# Designing a helical minibinder against a DinB-like protein

The target is a DinB-like domain-containing protein from the Bacteroidota/Chlorobiota group, and the sequence may cover just one domain of it. The site is a helical face near its C-terminus, together with the flanking loops.

Target sequence: MNPGAAYLNDLEQFTTGKNFWQASLLKQIEGLTMQQALYKPSPDRHGIWQIVRHIAYWKYWALTYLNENKKLNAKEDNWAPMPEVQTEETWQEEIENLRKLNEDCISSAAKLGDEIFNSSDERIVFFRQLLYHDSYHTGQIGFLRAMQGLKPVE

Starting binder, 75 residues: SDDSDEEEEQLENMLRYFRRQAAVLRFMIESGLPNPPFRDQYEALEDFLERVDAGEEDLEDLMEEAEELAEEMLD

This is the structural model for those sequences.
């Protein structure tokens, strides 16, 4: 399997499918209620909904850098304020927004092919490392599920 | 007795997440990242899991430690 195809497979397994280490990002969130996404262990911590917004933002940031050669200013958007309206519908819209951004990442990875590993272009290197960012935060989502007594997604 | 069963089930649930995350962090560290940012988190998870496997602590203490560790992992 060539490097680009291997990367694309890993990206899909860690974000939408199943991998050897943990349930994928989207599998861990798609069954959660709004209340489970809003849960925080303390006021100083981020809940699952905030983490989902953070992941979505950095996918958007990376795609913008990759496609437009533009580094967005992340100072206020890294951990954006929660939306004013917090309902099951707005929670589902947040999941769908992340899903669409992830599909754009999958499409971009497919177009890059072997360049995902062969290039030293900072934009491509940053984009490639989103897989690690997603995987780290997927683990945090798992801990927030565990604190609420939710069993691991199989 | 019922409360004890629920606490034991909750600890087992948390341990499944801890073992999964430890495996993922180890994979990322071993992938050759320069100055990997997850080493402290990985070591904390592995240290706790080793004490669980040693079987020397009671359920209440392990559950308290698991809850504290899970919150620290949100840093």

The binder's helix 1 runs from the target's C-terminal tail past Phe143 toward Trp21 and Tyr132. Helix 2 touches target Tyr136, and the end of helix 3 sits between target Phe143 and Arg45. All structures and binding changes here are computed, not measured in the lab.

Each trial modifies the current lead, which is the starting binder at first, and is compared with it. Substitutions are always in the binder.

## The tip of helix 3 and the face of helix 1

Trial 1 is Met73Ile. Met73, near the end of helix 3, rests on target Phe143 and hydrogen-bonds through its backbone to target Gln140. Per the model, binding moves downward. No reliable pose emerges, so there are no new contacts to read. Isoleucine branches at its beta carbon, which may suit this helix end poorly.

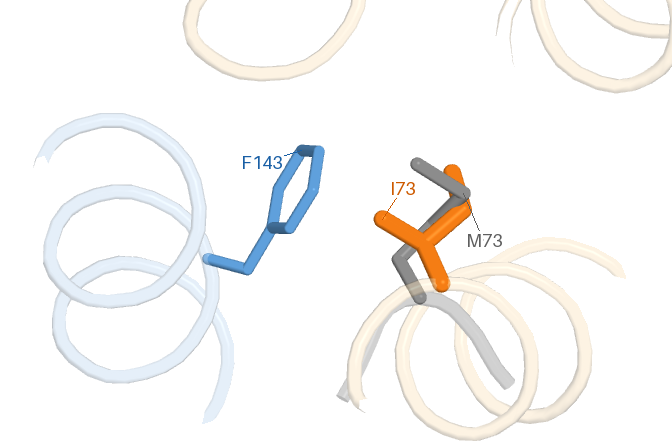
Met73Ile beside target Phe143, with the old side chain gray, the new one orange and target residues blue, as in all the close-ups. Each close-up shows one of several predicted models, with close polar atoms joined by dashes; the text goes by what most predictions agree on, which may be fewer bonds.

Trial 2 is Asn13Gln, in helix 1. Asn13 hydrogen-bonds to the backbone of target Leu150 and lies against target Lys151. With this substitution, predicted affinity decreases. The model cannot place the binder with confidence. One extra methylene may carry the amide past its backbone partner.

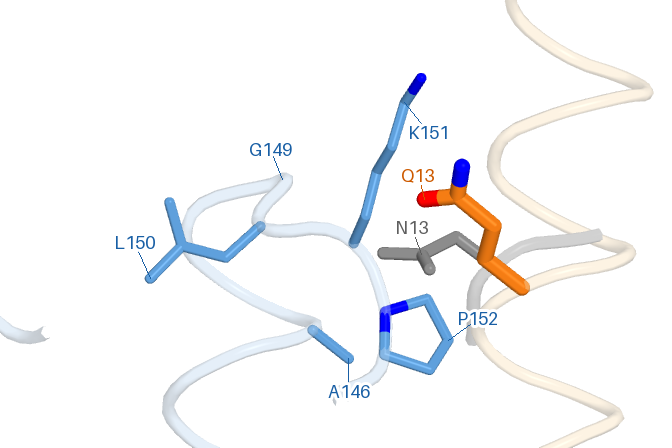
Asn13Gln near target Leu150, Lys151 and Pro152.

Trial 3 is Arg16Pro+Tyr17Asp. Arg16 touches target Pro152 and forms a salt bridge with Glu154. Tyr17 covers target Gly142, Phe143 and Ala146 and hydrogen-bonds to Arg145 and the tail backbone. The computed binding call is about unchanged, and the lead stays. Pro16 only grazes target Gln22, while Asp17 hydrogen-bonds to it and still touches Gly142 and Phe143. New contacts from binder Val24, Met28 and Ala70 may offset the losses, though the tolerance of a mid-helix proline is surprising.

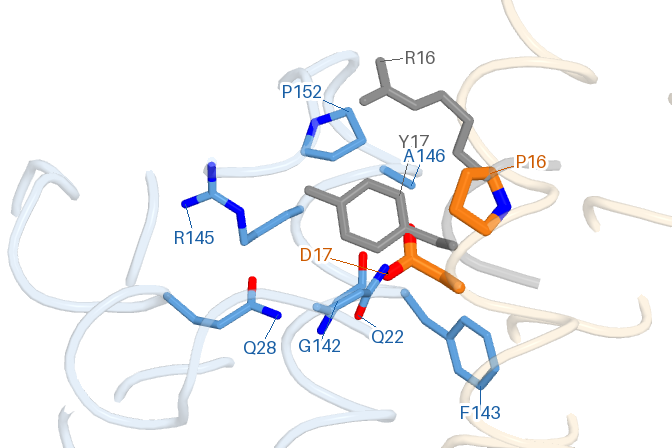
Arg16Pro+Tyr17Asp with target Gln22, Gly142, Phe143 and Pro152.

Trial 4 is Ala23Trp+Met73Thr. Ala23 in helix 1 touches target Trp21, and Met73 lies on target Phe143. If both are introduced, the predicted verdict is impairment, and no dependable pose is found. Tryptophan may crowd target Trp21, and threonine is beta-branched like isoleucine, but the two effects cannot be separated.

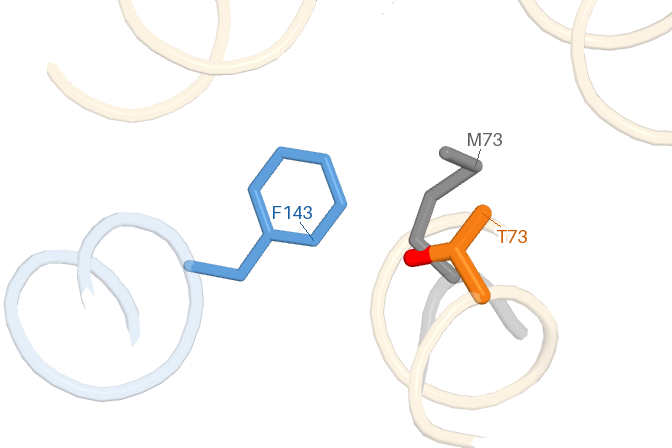
The Met73Thr substitution beside target Phe143.

Trial 5 is Met14Phe+Arg16Met. Met14 just brushes target Ala146, while Arg16 contacts target Pro152 and Glu154. The pair seems to enhance affinity in the model, and this design becomes the current lead. Phe14 packs against target Ala146 and Met147, and Met16 keeps the Pro152 contact without the salt bridge. Binder Asn13 and Tyr17 each lose a hydrogen bond, so added nonpolar packing plausibly outweighs polar losses. This trial alone cannot credit either substitution.

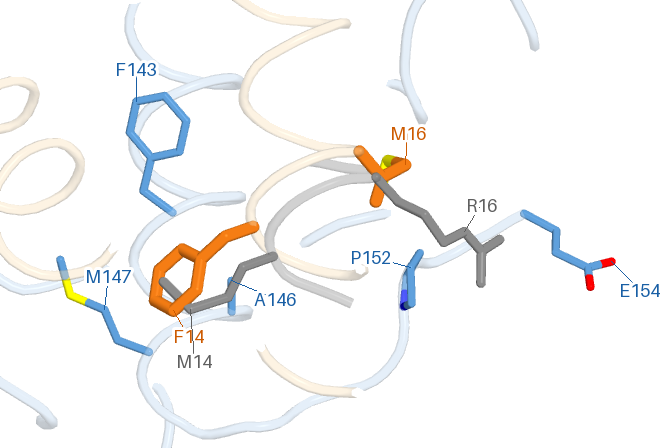
Met14Phe+Arg16Met with target Ala146, Met147, Pro152 and Glu154.

Trial 6 is Phe18Ala. Phe18, in helix 1, leans on target Phe143. Modelled binding moves sharply downward, and the complex has no trustworthy pose. A methyl group presumably cannot replace the ring's cover over target Phe143, and the binder's own packing may suffer too.

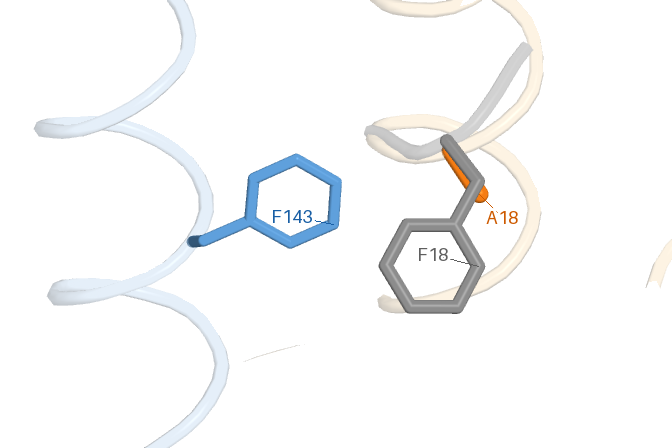
Phe18Ala beside target Phe143.

## The Arg45 loop and the central helix

Trial 7 is Glu71Asp, in helix 3. Glu71 touches target Pro41 and Arg45, hydrogen-bonds to Ser42, and bonds to Arg45 through its own backbone. Predicted affinity stays put, so the lead is kept. Asp71 retains the backbone bond and forms a salt bridge with target Arg45, but gives up Pro41 and Ser42. That looks like an even trade.

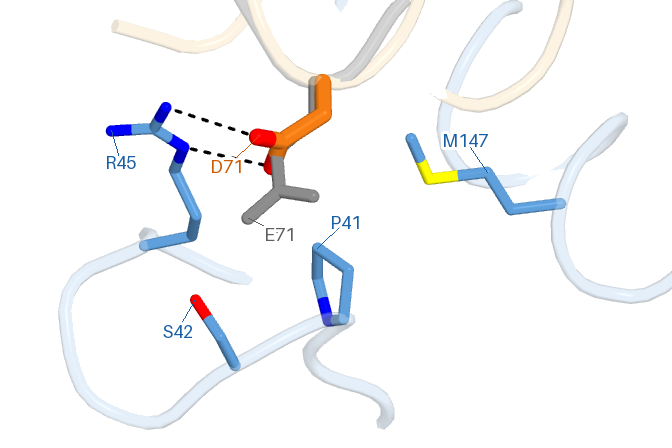
Glu71Asp with target Pro41, Ser42 and Arg45.

Trial 8 is Phe18Tyr+Arg20Lys. Phe18 touches target Phe143, and Arg20 lies along target Trp21 and Gln22, hydrogen-bonding to the Trp21 backbone. The model's call is weakened binding. Tyr18 still meets target Phe143, but Lys20 hardly reaches its neighbors, and binder Tyr17 comes off Phe143. Either the added hydroxyl or the loss of arginine's broad, flat end could be responsible.

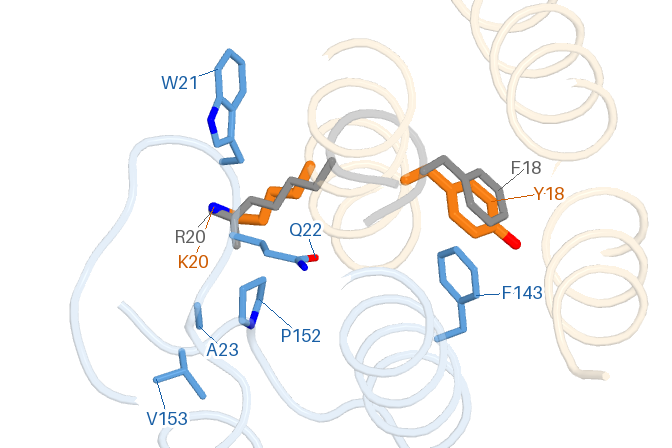
Phe18Tyr+Arg20Lys with target Trp21, Gln22 and Phe143.

Trial 9 is Val24Asn+Glu71Trp. Val24 in helix 1 sits on target Ser135, and Glu71 meets target Pro41, Ser42 and Arg45. With both in place, the expected verdict is impairment. Asn24 hydrogen-bonds to the backbone of target Ser135, while Trp71 keeps Ser42 and Arg45 but leaves Pro41. Burying a polar amide may cost more than its bond returns, although the bulky tryptophan could equally be the cause.

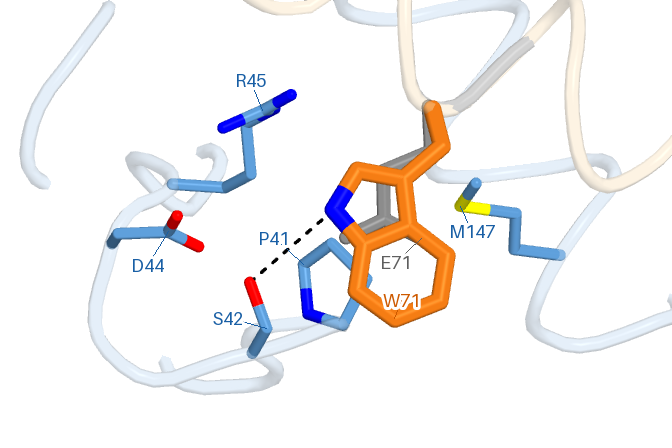
The Glu71Trp substitution with target Pro41, Ser42 and Arg45.

Trial 10 is Glu72Leu. Glu72, in helix 3, makes only glancing contact with target Arg45. The substitution seems to leave predicted affinity intact and is not carried forward. Leu72 is just as marginal, which suggests that this position lies outside the working interface.

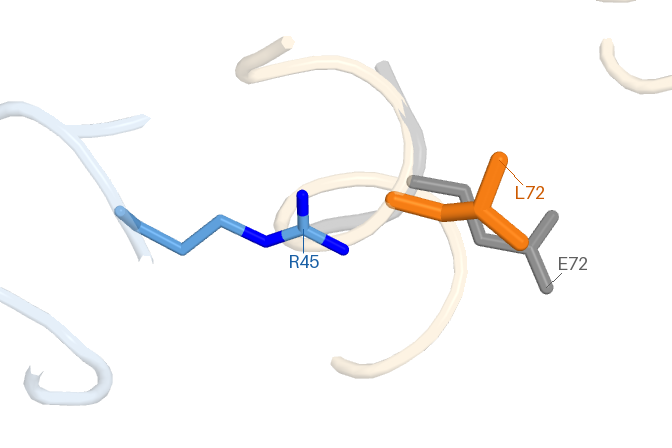
Glu72Leu near target Arg45.

Trial 11 is Met73Phe, replacing the side chain that rests on target Phe143. Per the model, binding moves neither up nor down, and Met73 stays. Phe73 keeps both that packing and the backbone bond to target Gln140. A nonpolar side chain without a beta branch appears sufficient here.

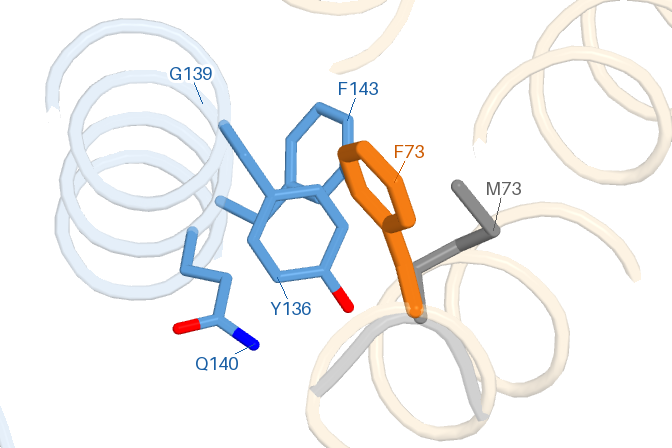
Met73Phe with target Gln140 and Phe143.

Trial 12 is Met73Arg+Asp75Glu. Met73 contacts target Gln140 and Phe143, and the terminal Asp75 forms a salt bridge with target Arg45. Affinity is expected to decrease. Both new residues preserve those interactions, and Glu75 also packs on target Arg45, so the local contacts do not explain the drop. A charge beside target Phe143 may be unfavorable, but neither substitution is tested alone.

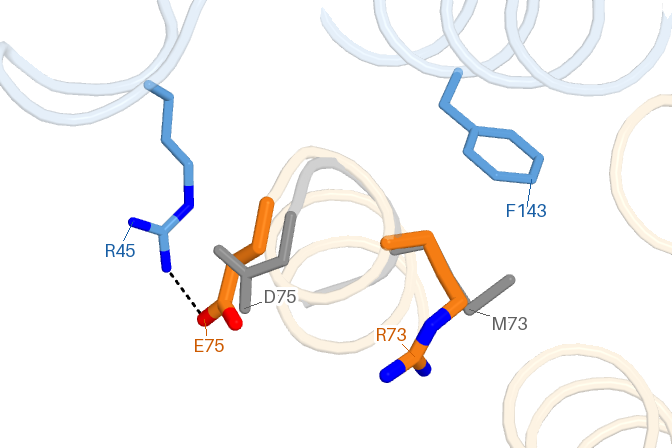
Met73Arg+Asp75Glu with target Arg45 and Phe143.

Trial 13 is Leu74Tyr. Leu74, at the end of helix 3, nestles among target Pro41, Arg45, Gln140, Phe143, Leu144 and Met147. The predicted call is greatly weakened binding, with no convincing pose. This enclosed, largely nonpolar pocket probably lacks room for a long, rigid ring with a polar tip.

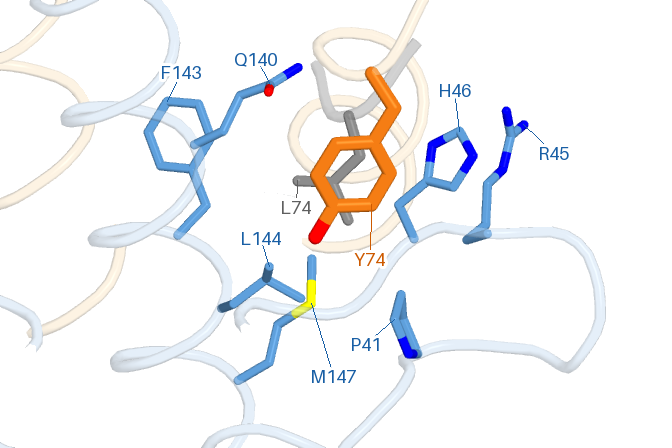
Leu74Tyr among target Pro41, Arg45, Gln140, Phe143, Leu144 and Met147.

## Helix 1, from target Tyr132 to Met147

Trial 14 is Ser31Asn. Ser31, at the end of helix 1, only skims target Tyr132. The computed verdict is a large improvement, and this design becomes the current lead. Asn31 also only skims that ring. Elsewhere, binder Arg20 gains target Thr138 and loses its bond to the Trp21 backbone, while binder Leu74 and Asp75 lose interactions with target Arg45. These contacts do not account for the gain. Asparagine might finish the helix more favorably, but that is a guess.

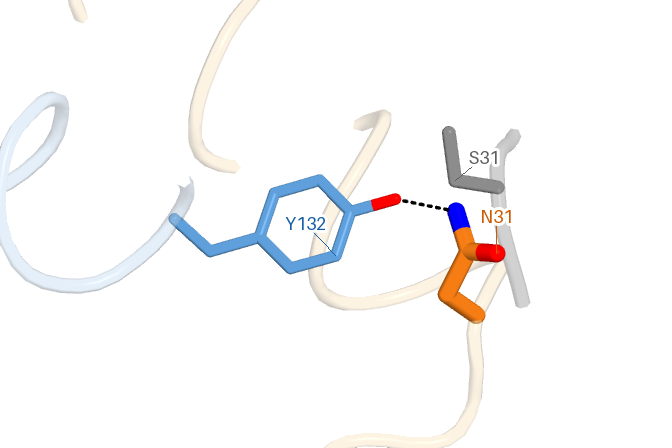
Ser31Asn beside target Tyr132.

Trial 15 is Phe14Met, restoring the original residue where the binder's ring covers target Ala146 and Met147. In the model, this seems to diminish affinity greatly. Met14 reaches target Ala146 but not Met147. Because Met16 remains, the trial isolates position 14 and supports the idea that the ring contributes to the gain in trial 5.

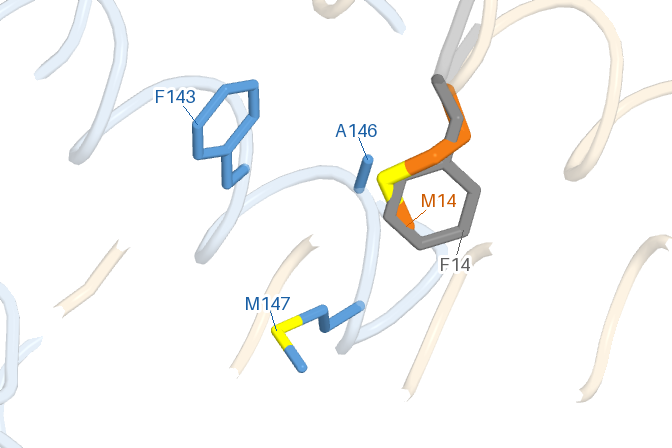
Phe14Met with target Phe143, Ala146 and Met147.

Trial 16 is Tyr17Phe. In the current lead, Tyr17 lies against target Gln22, Gly142, Phe143 and Ala146. Predicted binding moves steeply downward. Phe17 keeps all but Gln22, and binder Arg20 and Leu74 lose target Thr138 and Phe143, respectively. A polar group toward target Gln22 may matter, which would fit the tolerance of Asp17 in trial 3. However, that was a double substitution in an earlier design, and Tyr17 shows no hydrogen bond in this lead.

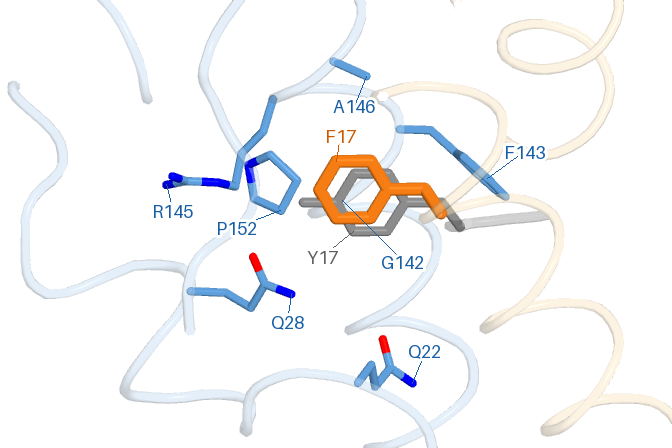
Tyr17Phe with target Gln22, Gly142, Phe143 and Ala146.

Trial 17 is Val24His. Val24 now packs on target Ser135 and Tyr136. With histidine there, modelled affinity decreases by a large margin. His24 touches target Phe14, Trp21 and Ser135 and hydrogen-bonds to Gln22, but leaves Tyr136. Binder Gln10 and Gln21 also lose their bonds to the target backbone. The larger polar ring probably shifts helix 1, so its extra contacts come at the expense of existing ones.

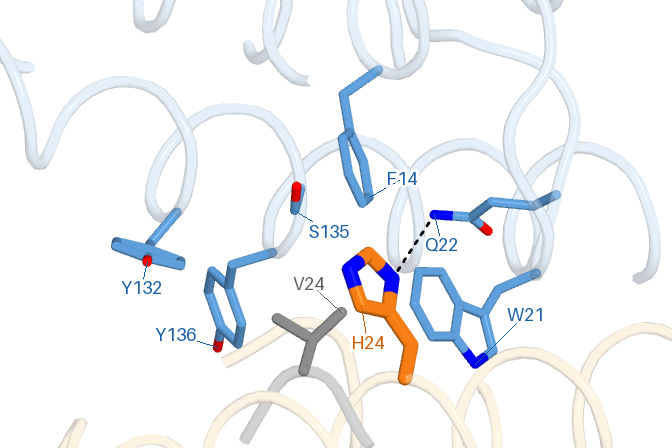
Val24His with target Phe14, Trp21, Gln22, Ser135 and Tyr136.

Trial 18 is Phe14Tyr, again at the binder ring over target Ala146 and Met147. The model's call is weakened binding. Tyr14 keeps both contacts, while binder Arg20 loses target Thr138. The ring likely preserves much of what methionine loses, but the hydroxyl finds no partner on this nonpolar patch.

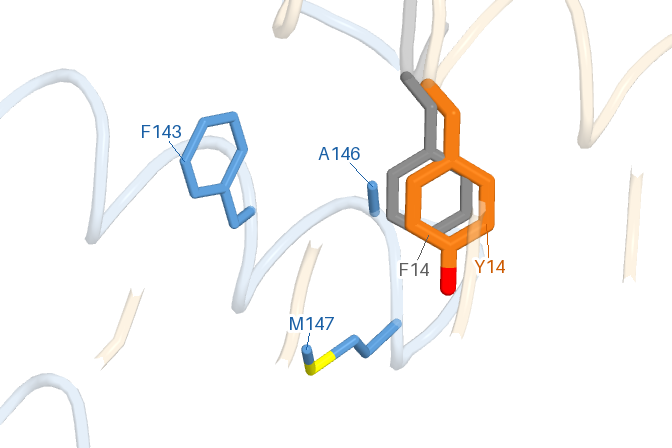
Phe14Tyr with target Phe143, Ala146 and Met147.

Trial 19 is Arg20Tyr. Arg20 touches target Trp21, Gln22 and Thr138. The predicted verdict is improvement, and the substitution is kept. Tyr20 holds those contacts, adds target Phe14, Ser135 and Gly139, and hydrogen-bonds to the Ser135 backbone. Binder Ala23 and Asn31 also settle against target Trp21 and Tyr132, respectively. The ring seems to fill a hollow more completely than arginine does, and here the hydroxyl has a partner.

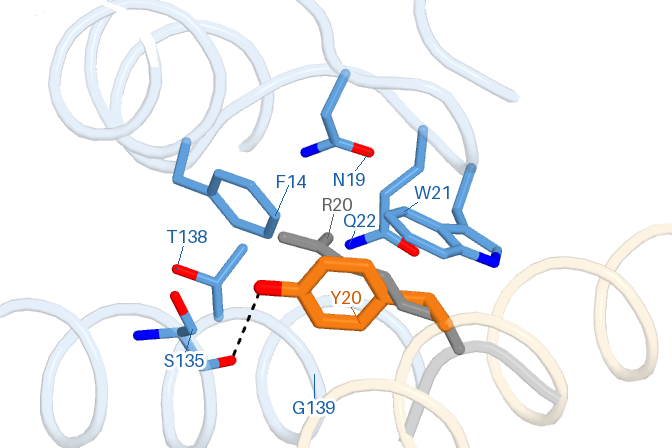
Arg20Tyr with target Phe14, Trp21, Gln22, Ser135, Thr138 and Gly139.

## The assembled interface

The best design overall is the one from trial 19, carrying Met14Phe+Arg16Met+Arg20Tyr+Ser31Asn. It has a confidently modelled interface and is predicted to bind far better than the starting binder.

Final sequence: SDDSDEEEEQLENFLMYFRYQAAVLRFMIENGLPNPPFRDQYEALEDFLERVDAGEEDLEDLMEEAEELAEEMLD

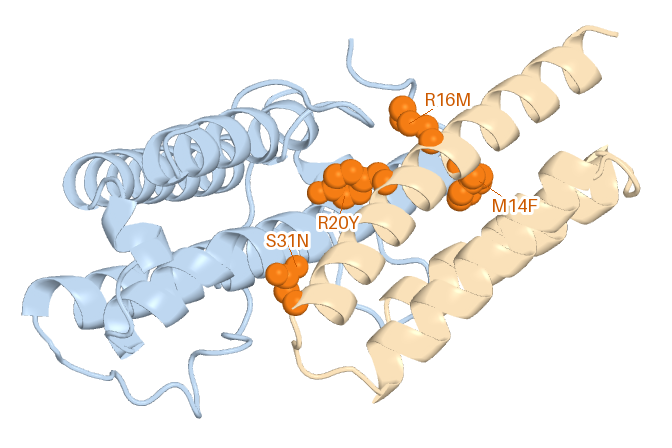
The whole final complex, with the target pale blue, the binder pale orange and side chains that differ from the start as orange spheres.

## What this target wants from a binder

The predictions favor a row of aromatics on helix 1. Binder Phe14 covers target Ala146 and Met147, Tyr17 and Phe18 meet target Phe143, and Tyr20 fills the space between target Trp21 and Ser135. Hydroxyls need choosing by position: tyrosine is preferred to phenylalanine at 17, and the reverse holds at 14.

On helix 3, the model favors leucine at binder position 74 in the pocket by target Leu144 and Met147, with methionine or phenylalanine at 73. Compact valine suits position 24. Asparagine is favored over glutamine at 13 and over serine at 31, the latter for unclear reasons. Positions 71 and 72 accept aspartate and leucine, respectively, and the salt bridge from 16 appears dispensable.

The predictions argue against removing the rings at binder positions 14 or 18, putting tyrosine at 74, beta branching at 73, and larger polar residues at 24. They also give little reason to chase new hydrogen bonds that disturb the packing around target Phe143 and Tyr136.